Interviewer: The target is a winged helix-turn-helix transcriptional regulator from Bacteroidota, possibly a single domain of it.

Its sequence is: MAITYEKKLPTVLNNGLGKFFEVISGKWKAFLLFHIHTGVKRPGQLQRIIPEADRRVLDQQLNELLIHGLLHKKIVEQKPLHVEYELTTIGESILPVLCKMNDWGDFYKEENERRSHNEK

The starting nanobody is: QVQLVESGGGLVQPGGSLRLSCVASGFTSSSISGNWFRQAPGKEREFVAGVIRGDGYTYYADSVKGRFTVSRDDAKNTVYLQMNSLKPEDTGVYYCKRLDRETDEYLWGQGTQVTVSS

Backbone model:
């Protein structure tokens, strides 16, 4: 079946973009996923890498990632509490998308710097 | 049944090079990412380098940027780590890590020793 779409927001997106933002929306979620992927798996370690984040906000966003199935959580020890996170298959599947977003962000930053130097 | 086997470690002088390989067998699908970690005696295992399939996006720990290069050959189900300009602080056991998509559990290889000493 071949269908050509011509709409203000193409139906081919079909809530895909909406679902994506539902899952990844949050100031720190992308950073949490990538850092956990590179081995920063404990909440305290994550807080140290993102010192500007409120710990309760980080914990909330970690929990949202768990609920959406991007992370799983392992309780290593109860006293003192030692929790570690790891990405699931679904969590790893978003990594290529995050890499592309990072590349665009780098481009955007460089473009803003170029415009700043040209404006005197 | 599924396993990861690292190879290519050894003793090398400072400034030297080594190439590590991580061969995966028994997996039914390719990995999304391939990652190298290392562990020095008395220290926690630390991230070294990784590669994500597709566009070949690579990323590195700050301590190895410009010296190490990670790559993958999906036909051989192998991830490589080229280590150049080796320093004594690079000494440790190098592990590859991969997610088993069937079980959602991470597997580690047994590790390969890299020793940088004059």
């Amino acid at each position: 079946m071949a269908i050509t779409y011509e709409k203000k927001l193409p139906t081919v997106l079909n809530n895909g973009l909406g679902k994506f933002f539902e899952v990844i929306s949050g100031k720190w979620k992308a950073f949490l996923l990538f850092h956990i992927h590179t081995g920063v798996k404990r909440p305290g370690q994550l807080q140290r890498i993102i010192p500007e984040a409120d710990r309760r906000v980080l914990d909330q966003q970690l929990n949202e990632l768990l609920i959406h199935g991007l992370l799983h959580k392992k309780i290593v020890e109860q006293k003192p509490l030692h929790v570690e996170y790891e990405l699931t298959t679904i969590g790893e599947s978003i990594l290529p998308v995050l890499c592309k977003m990072n590349d665009w962000g780098d481009f955007y930053k460089e473009e803003n710097e170029r415009r700043s130097h040209n404006e005197k | 049944q599924v396993q990861l086997v690292e190879s290519g470690g050894g003793l090398v002088q400072p400034g030297g090079s080594l190439r590590l390989s991580c061969v995966a067998s028994g997996f039914t699908s390719s990995s999304i990412s391939g990652n190298w970690f290392r562990q020095a005696p008395g220290k926690e295992r630390e991230f070294v380098a990784g590669v994500i399939r597709g566009d070949g996006y690579t990323y590195y720990a700050d301590s190895v940027k410009g010296r190490f290069t990670v790559s993958r050959d999906d036909a051989k189900n192998t991830v490589y780590l080229q280590m150049n300009s080796l320093k004594p602080e690079d000494t440790g056991v190098y592990y590859c890590k991969r997610l088993d998509r069937e079980t959602d559990e991470y597997l580690w290889g047994q590790g390969t020793q890299v020793t940088v000493s004059s």

With residues numbered sequentially along each chain, not by an antibody scheme, where is the site?

Designer: It is mostly helical, taking in the target's H37, T38 and the stretch from T89 to D103, with strand residues E86 and L87 alongside. The structures, and every verdict on whether a mutation strengthens, weakens or maintains binding, are computed rather than measured.

Interviewer: Take the nanobody's S33T in CDR1 with L99D in CDR3.

Designer: The pair is expected to hurt badly. Originally S33 hydrogen-bonds to the target's E92, and L99 rests against its T89 and E92. The variant has no reliable placement, so its contacts are unknown. Threonine keeps a hydroxyl, whereas aspartate brings negative charge near a glutamate, making L99D the likelier culprit. The start remains the working design.

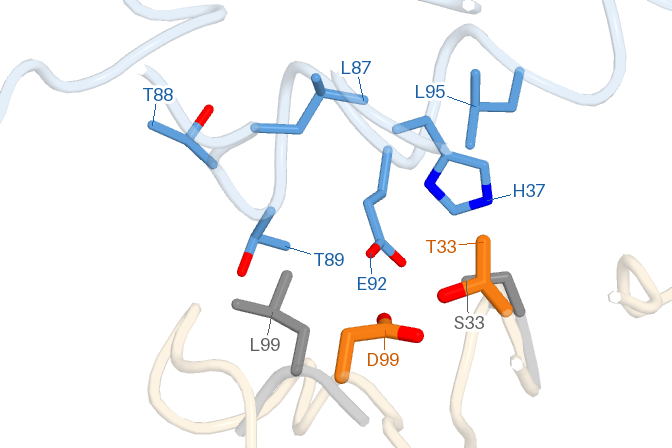
L99D and S33T laid onto the earlier pose near the target's T89 and E92, with old side chains gray, new ones orange and target residues blue. These views use one predicted model apiece and draw its polar contacts as dashes; the description keeps to bonds found in a majority of the models.

Interviewer: What about D55L in CDR2 with L99G?

Designer: A large loss of binding is predicted. The nanobody's D55 forms a salt bridge with the target's K100, which leucine cannot do, and glycine removes the side chain covering the target's T89 and E92. No dependable pose emerges, and either mutation could be responsible.

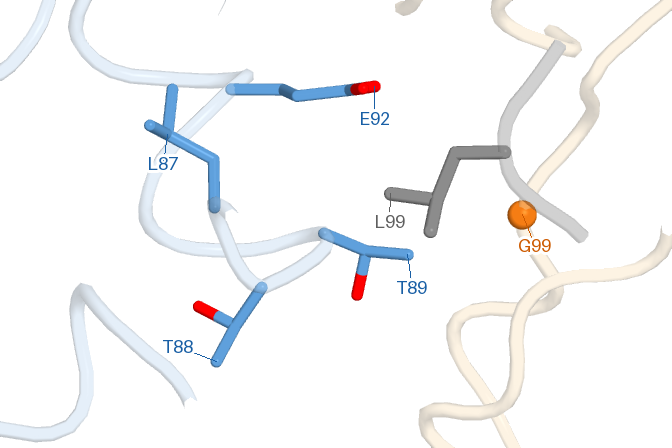
L99G beside the target's T89 and E92.

Interviewer: And L99I with Y106L, both in CDR3?

Designer: That is expected to hurt severely. The nanobody's Y106 lies against the target's E86, L87 and E92, hydrogen-bonding to E92 and the L87 backbone. Leucine has neither its ring nor its hydroxyl, while isoleucine at 99 branches closer to the backbone. The complex becomes too uncertain to separate those effects.

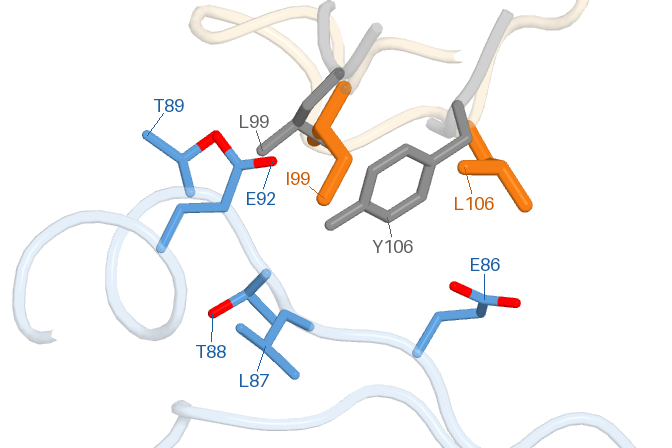
L99I and Y106L near the target's E86, L87, T89 and E92.

Interviewer: How does R101S with Y106T fare?

Designer: Predicted binding falls sharply, and the placement is unresolved. The nanobody's R101 leans on the target's T89, and serine is much shorter. Threonine at 106 keeps a hydroxyl but probably cannot reach as far as tyrosine does.

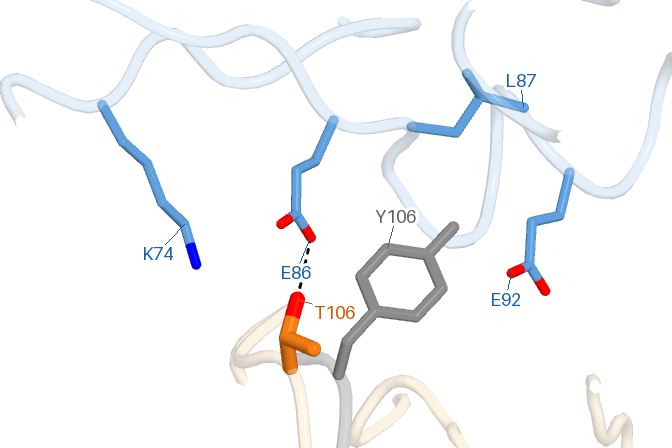
Y106T among the target's E86, L87 and E92.

Interviewer: Suppose Y106T comes with R101E instead.

Designer: This too is expected to hurt greatly, with no trustworthy pose. Glutamate reverses the charge of the residue touching the target's T89, near an already acidic patch. Both variants share Y106T, however, so neither isolates position 101.

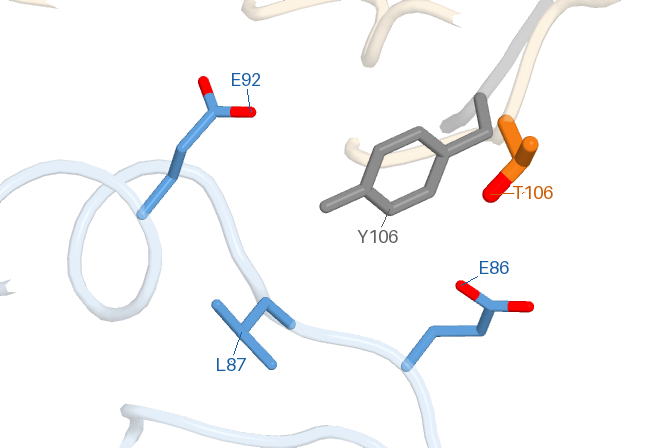
Y106T with the target's E86, L87 and E92.

Interviewer: What of Y59R in CDR2 and D104N in CDR3?

Designer: They are expected to hurt, though less drastically. The nanobody's Y59 touches the target's F34, H37 and T38 and hydrogen-bonds to H37. Its D104 meets the target's T88 and hydrogen-bonds to T89, backbone included. Losing the ring or the carboxylate could matter, but the new arrangement is too doubtful to say which.

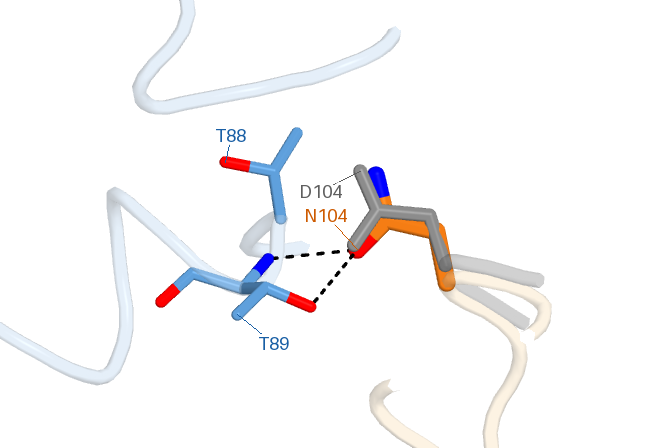
D104N next to the target's T88 and T89.

Interviewer: And combining L99G with Y106L?

Designer: The prediction is far weaker binding, without a settled pose. Both original side chains meet the target's E92, so shrinking them together plausibly strips much of the support around it.

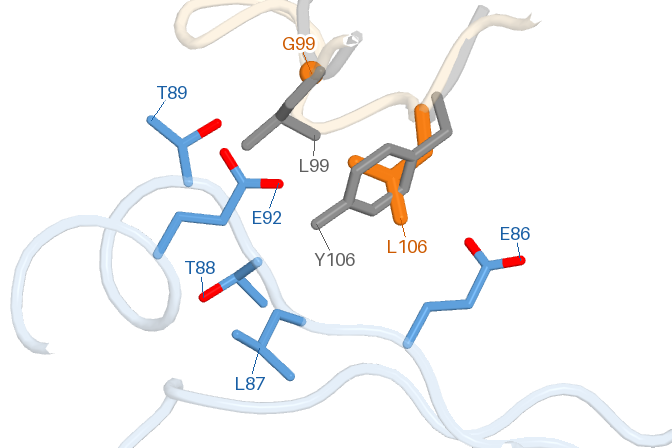
Y106L and L99G around the target's E86, L87, T89 and E92.

Interviewer: What happens with Y57S and Y59S in CDR2?

Designer: They are expected to hurt heavily. The nanobody's Y57 lies over the target's C99 and D103 and hydrogen-bonds to its N102, while Y59 covers the H37 patch. The variant cannot be placed with confidence. Serines keep the hydroxyls, so I infer that ring surface and reach matter.

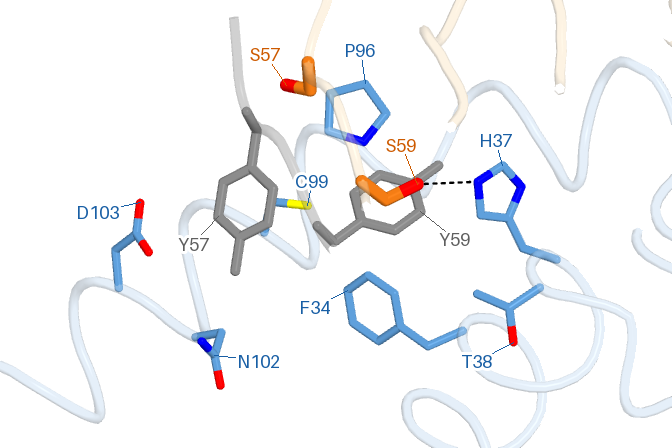
Y59S and Y57S near the target's H37, T38, C99, N102 and D103.

Interviewer: Consider D104R with Y106N.

Designer: Modelled binding drops steeply, and no convincing pose remains. Arginine replaces a compact acceptor at the target's T89 with a long donor, and asparagine lacks the ring that lies along its E86 and L87. The working design is still the start.

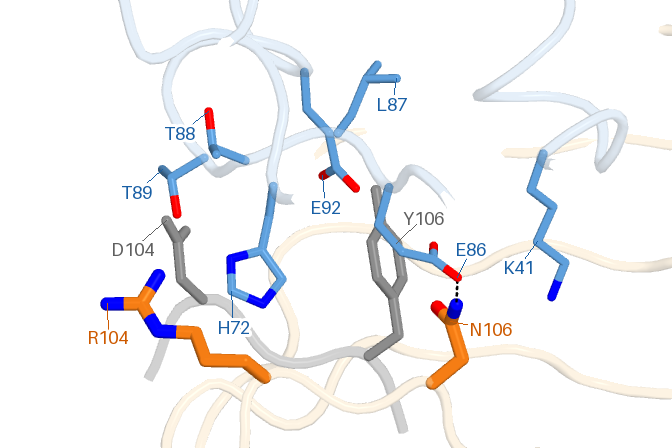
Y106N and D104R by the target's E86, L87, T89 and E92.

Interviewer: How about S30P with S33T in CDR1?

Designer: This pair is expected to help, and it becomes the working design. The nanobody's T33 preserves serine's hydrogen bond to the target's E92 and, with an extra methyl, now nestles against H37 and E92. Position 30 has no lasting contact either way, though proline may stiffen the loop. Credit cannot be divided, but the result points more firmly to L99D as the first variant's problem.

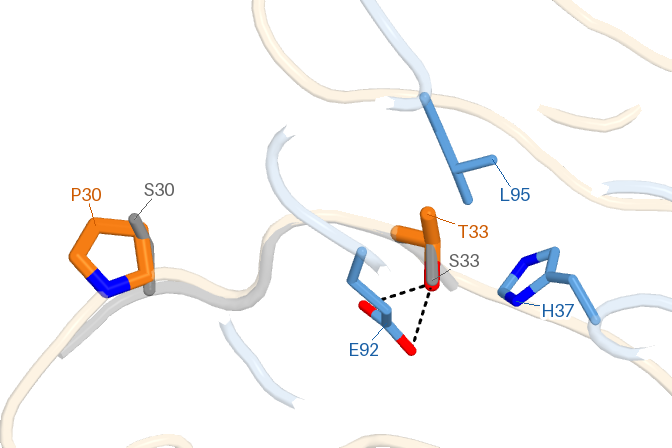
S33T and S30P, with the target's H37, E92 and L95.

Interviewer: On that background, what do D55E and Y106T do?

Designer: Together they are expected to hurt, so neither is kept. The nanobody's E55 retains the salt bridge to the target's K100 and adds packing there, and L99 picks up the target's T88. But T106 only hydrogen-bonds to E86, giving up tyrosine's packing and its bonds to L87 and E92. That loss probably dominates, consistent with the other Y106T variants.

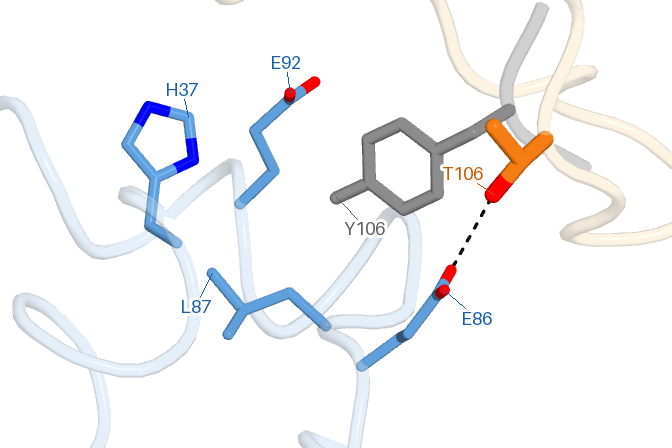
Y106T alongside the target's E86, L87 and E92.

Interviewer: And R101H with D104I?

Designer: Binding is predicted to suffer greatly. Isoleucine's side chain cannot accept the hydrogen bonds that the nanobody's D104 receives from the target's T89, and histidine shortens the other residue resting there. With the pose uncertain, that explanation is tentative.

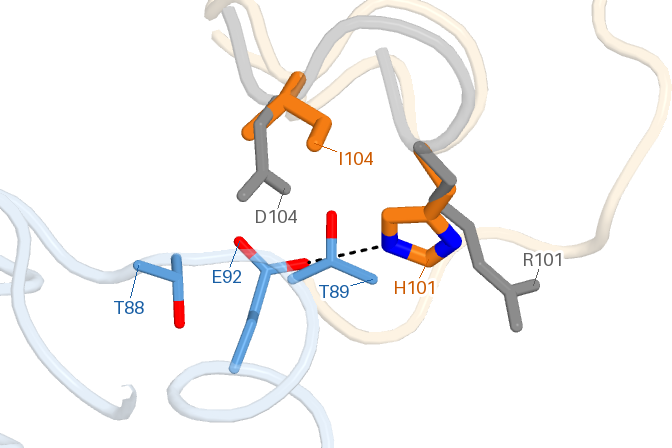
D104I and R101H near the target's T88, T89 and E92.

Interviewer: What about I32N in CDR1 with D55W?

Designer: These are expected to hurt badly, leaving no reliable complex. The nanobody's I32 sits against the target's E92 and S93, and asparagine offers less nonpolar surface. Tryptophan adds bulk and, like the earlier leucine, forfeits the salt bridge to the target's K100.

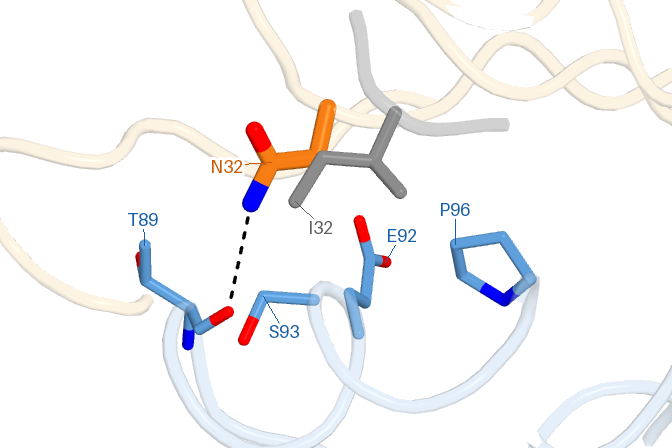
I32N facing the target's E92, S93 and P96.

Interviewer: Take S29R in CDR1 and E102D in CDR3.

Designer: They are expected to help, and both join the working design. Neither nanobody position touches the target consistently, before or after, so contacts do not explain the gain. Loop shape or added positive charge might contribute.

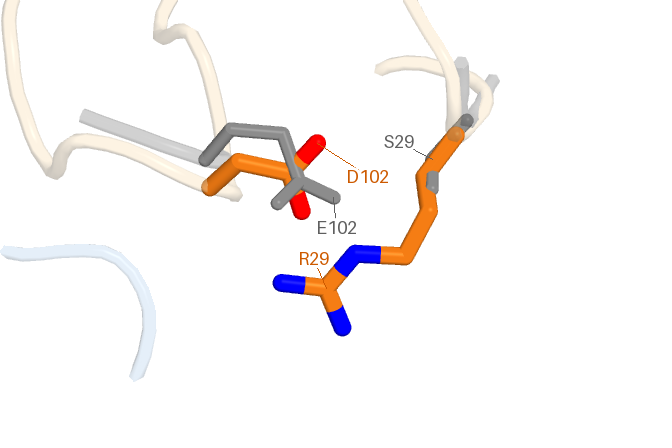
S29R and E102D, with no target residue near enough to draw.

Interviewer: What follows from R101T with D104R?

Designer: A large predicted loss, so they are dropped. The nanobody's T101 still touches the target's T89, as arginine does. By now D104 hydrogen-bonds to the target's H72 as well as T89 and rests on T88, whereas R104 merely grazes T89. That suggests position 104 accounts for much of the damage.

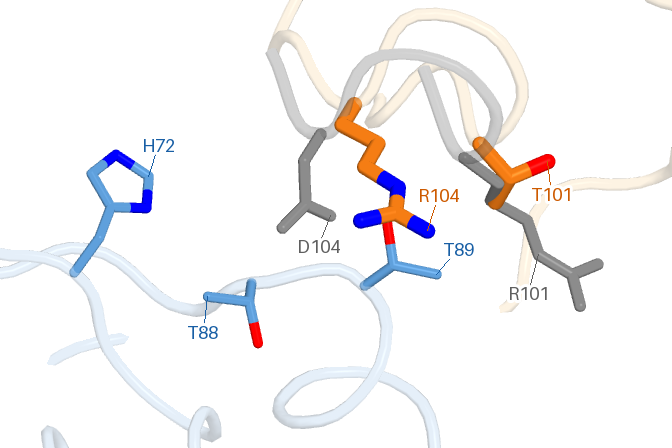
D104R and R101T beside the target's H72, T88 and T89.

Interviewer: And T33I with R101L?

Designer: The variant is expected to hurt severely. The nanobody's I33 keeps touching the target's H37 and E92 and reaches L95, but loses the hydrogen bond to E92. L101 still meets the target's T89. Elsewhere, the nanobody's Y57 and Y59 gain contacts with the target's C99, while I52 loses L95, Y59 loses its packing against T38, and Y106 its packing against E92. Covering a carboxylate without a hydroxyl partner may be costly, though R101L could contribute.

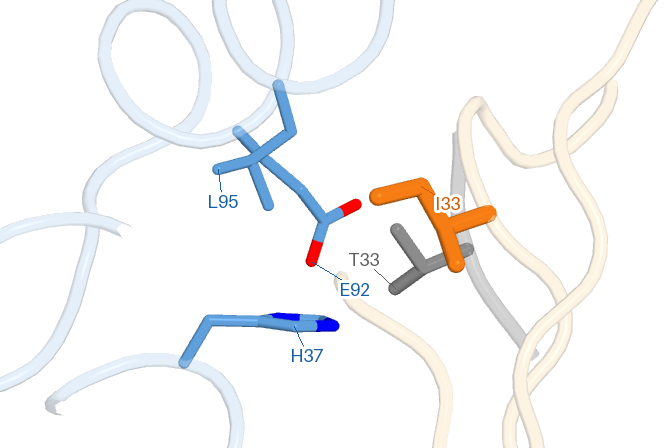
T33I among the target's H37, E92 and L95.

Interviewer: How do I52E in CDR2 and L99K fare?

Designer: Predicted binding is far poorer, with no credible placement. The nanobody's I52 covers the target's nonpolar L95 and P96, an unfavorable setting for a charge. Lysine at 99 might seem suited to the target's E92, but any benefit is invisible in this pairing.

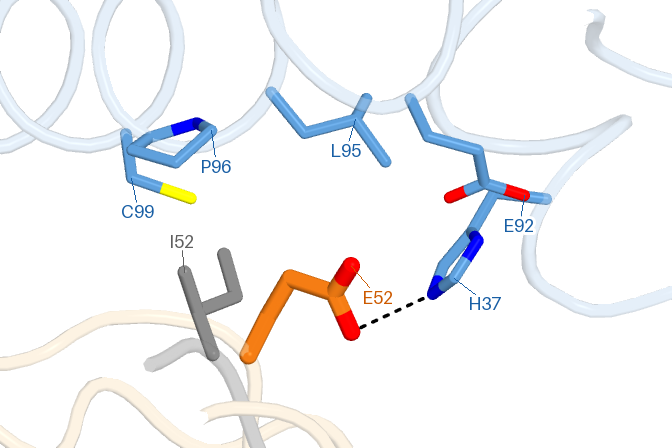
I52E near the target's L95, P96 and C99.

Interviewer: What about R53L with G54S in CDR2?

Designer: This combination is expected to help and is carried forward. Neither position makes a persistent contact, before or after. The neighboring I52 gains the target's C99, while the nanobody's Y57 loses a contact with the target's K100. A small shift of the loop may be involved, but the contacts only partly explain it.

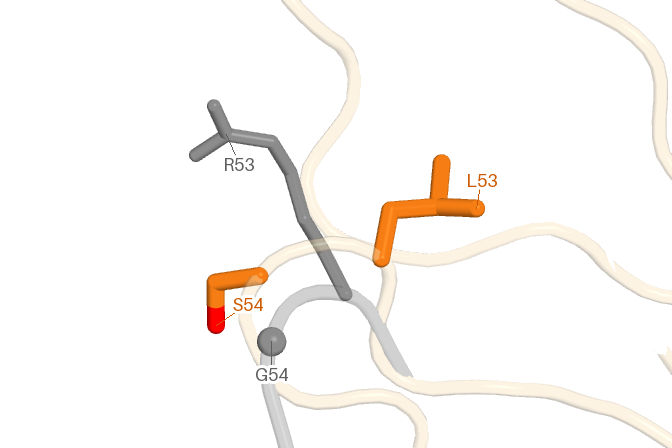
G54S and R53L, with no target residue within drawing range.

Interviewer: Which design is best overall?

Designer: That last one, with S29R, S30P, S33T, R53L, G54S and E102D. It has a confidently modelled interface and is predicted to bind far better than the start.

Its sequence is: QVQLVESGGGLVQPGGSLRLSCVASGFTRPSITGNWFRQAPGKEREFVAGVILSDGYTYYADSVKGRFTVSRDDAKNTVYLQMNSLKPEDTGVYYCKRLDRDTDEYLWGQGTQVTVSS

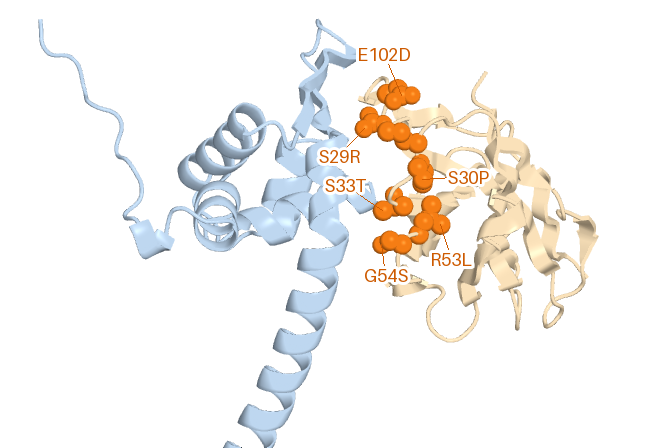
The whole final complex, with the target pale blue, the nanobody pale orange and side chains differing from the start as orange spheres.

Interviewer: So what does this target want from a binder?

Designer: The predictions favor surrounding the target's E92 with both packing and hydrogen bonds: a small hydroxyl residue at nanobody position 33, preferably threonine, isoleucine at 32, leucine at 99 and tyrosine at 106, which also reaches the target's L87 backbone. They favor aspartate at 104 for the target's T89, with arginine at 101 alongside, a nonpolar residue at 52 over its L95 and P96, and an acid at 55 for its K100. Tyrosines at 57 and 59 cover the target's C99 and H37 patches, supported by the nanobody's N35 and F47.

They argue against shrinking those tyrosines, putting charge at 52 or 99, or removing the hydroxyl at 33 or the acids at 55 and 104. Since every mutation comes paired, these individual preferences are inferences. The predicted gains come from keeping the contact residues' chemistry while adjusting the loops around them.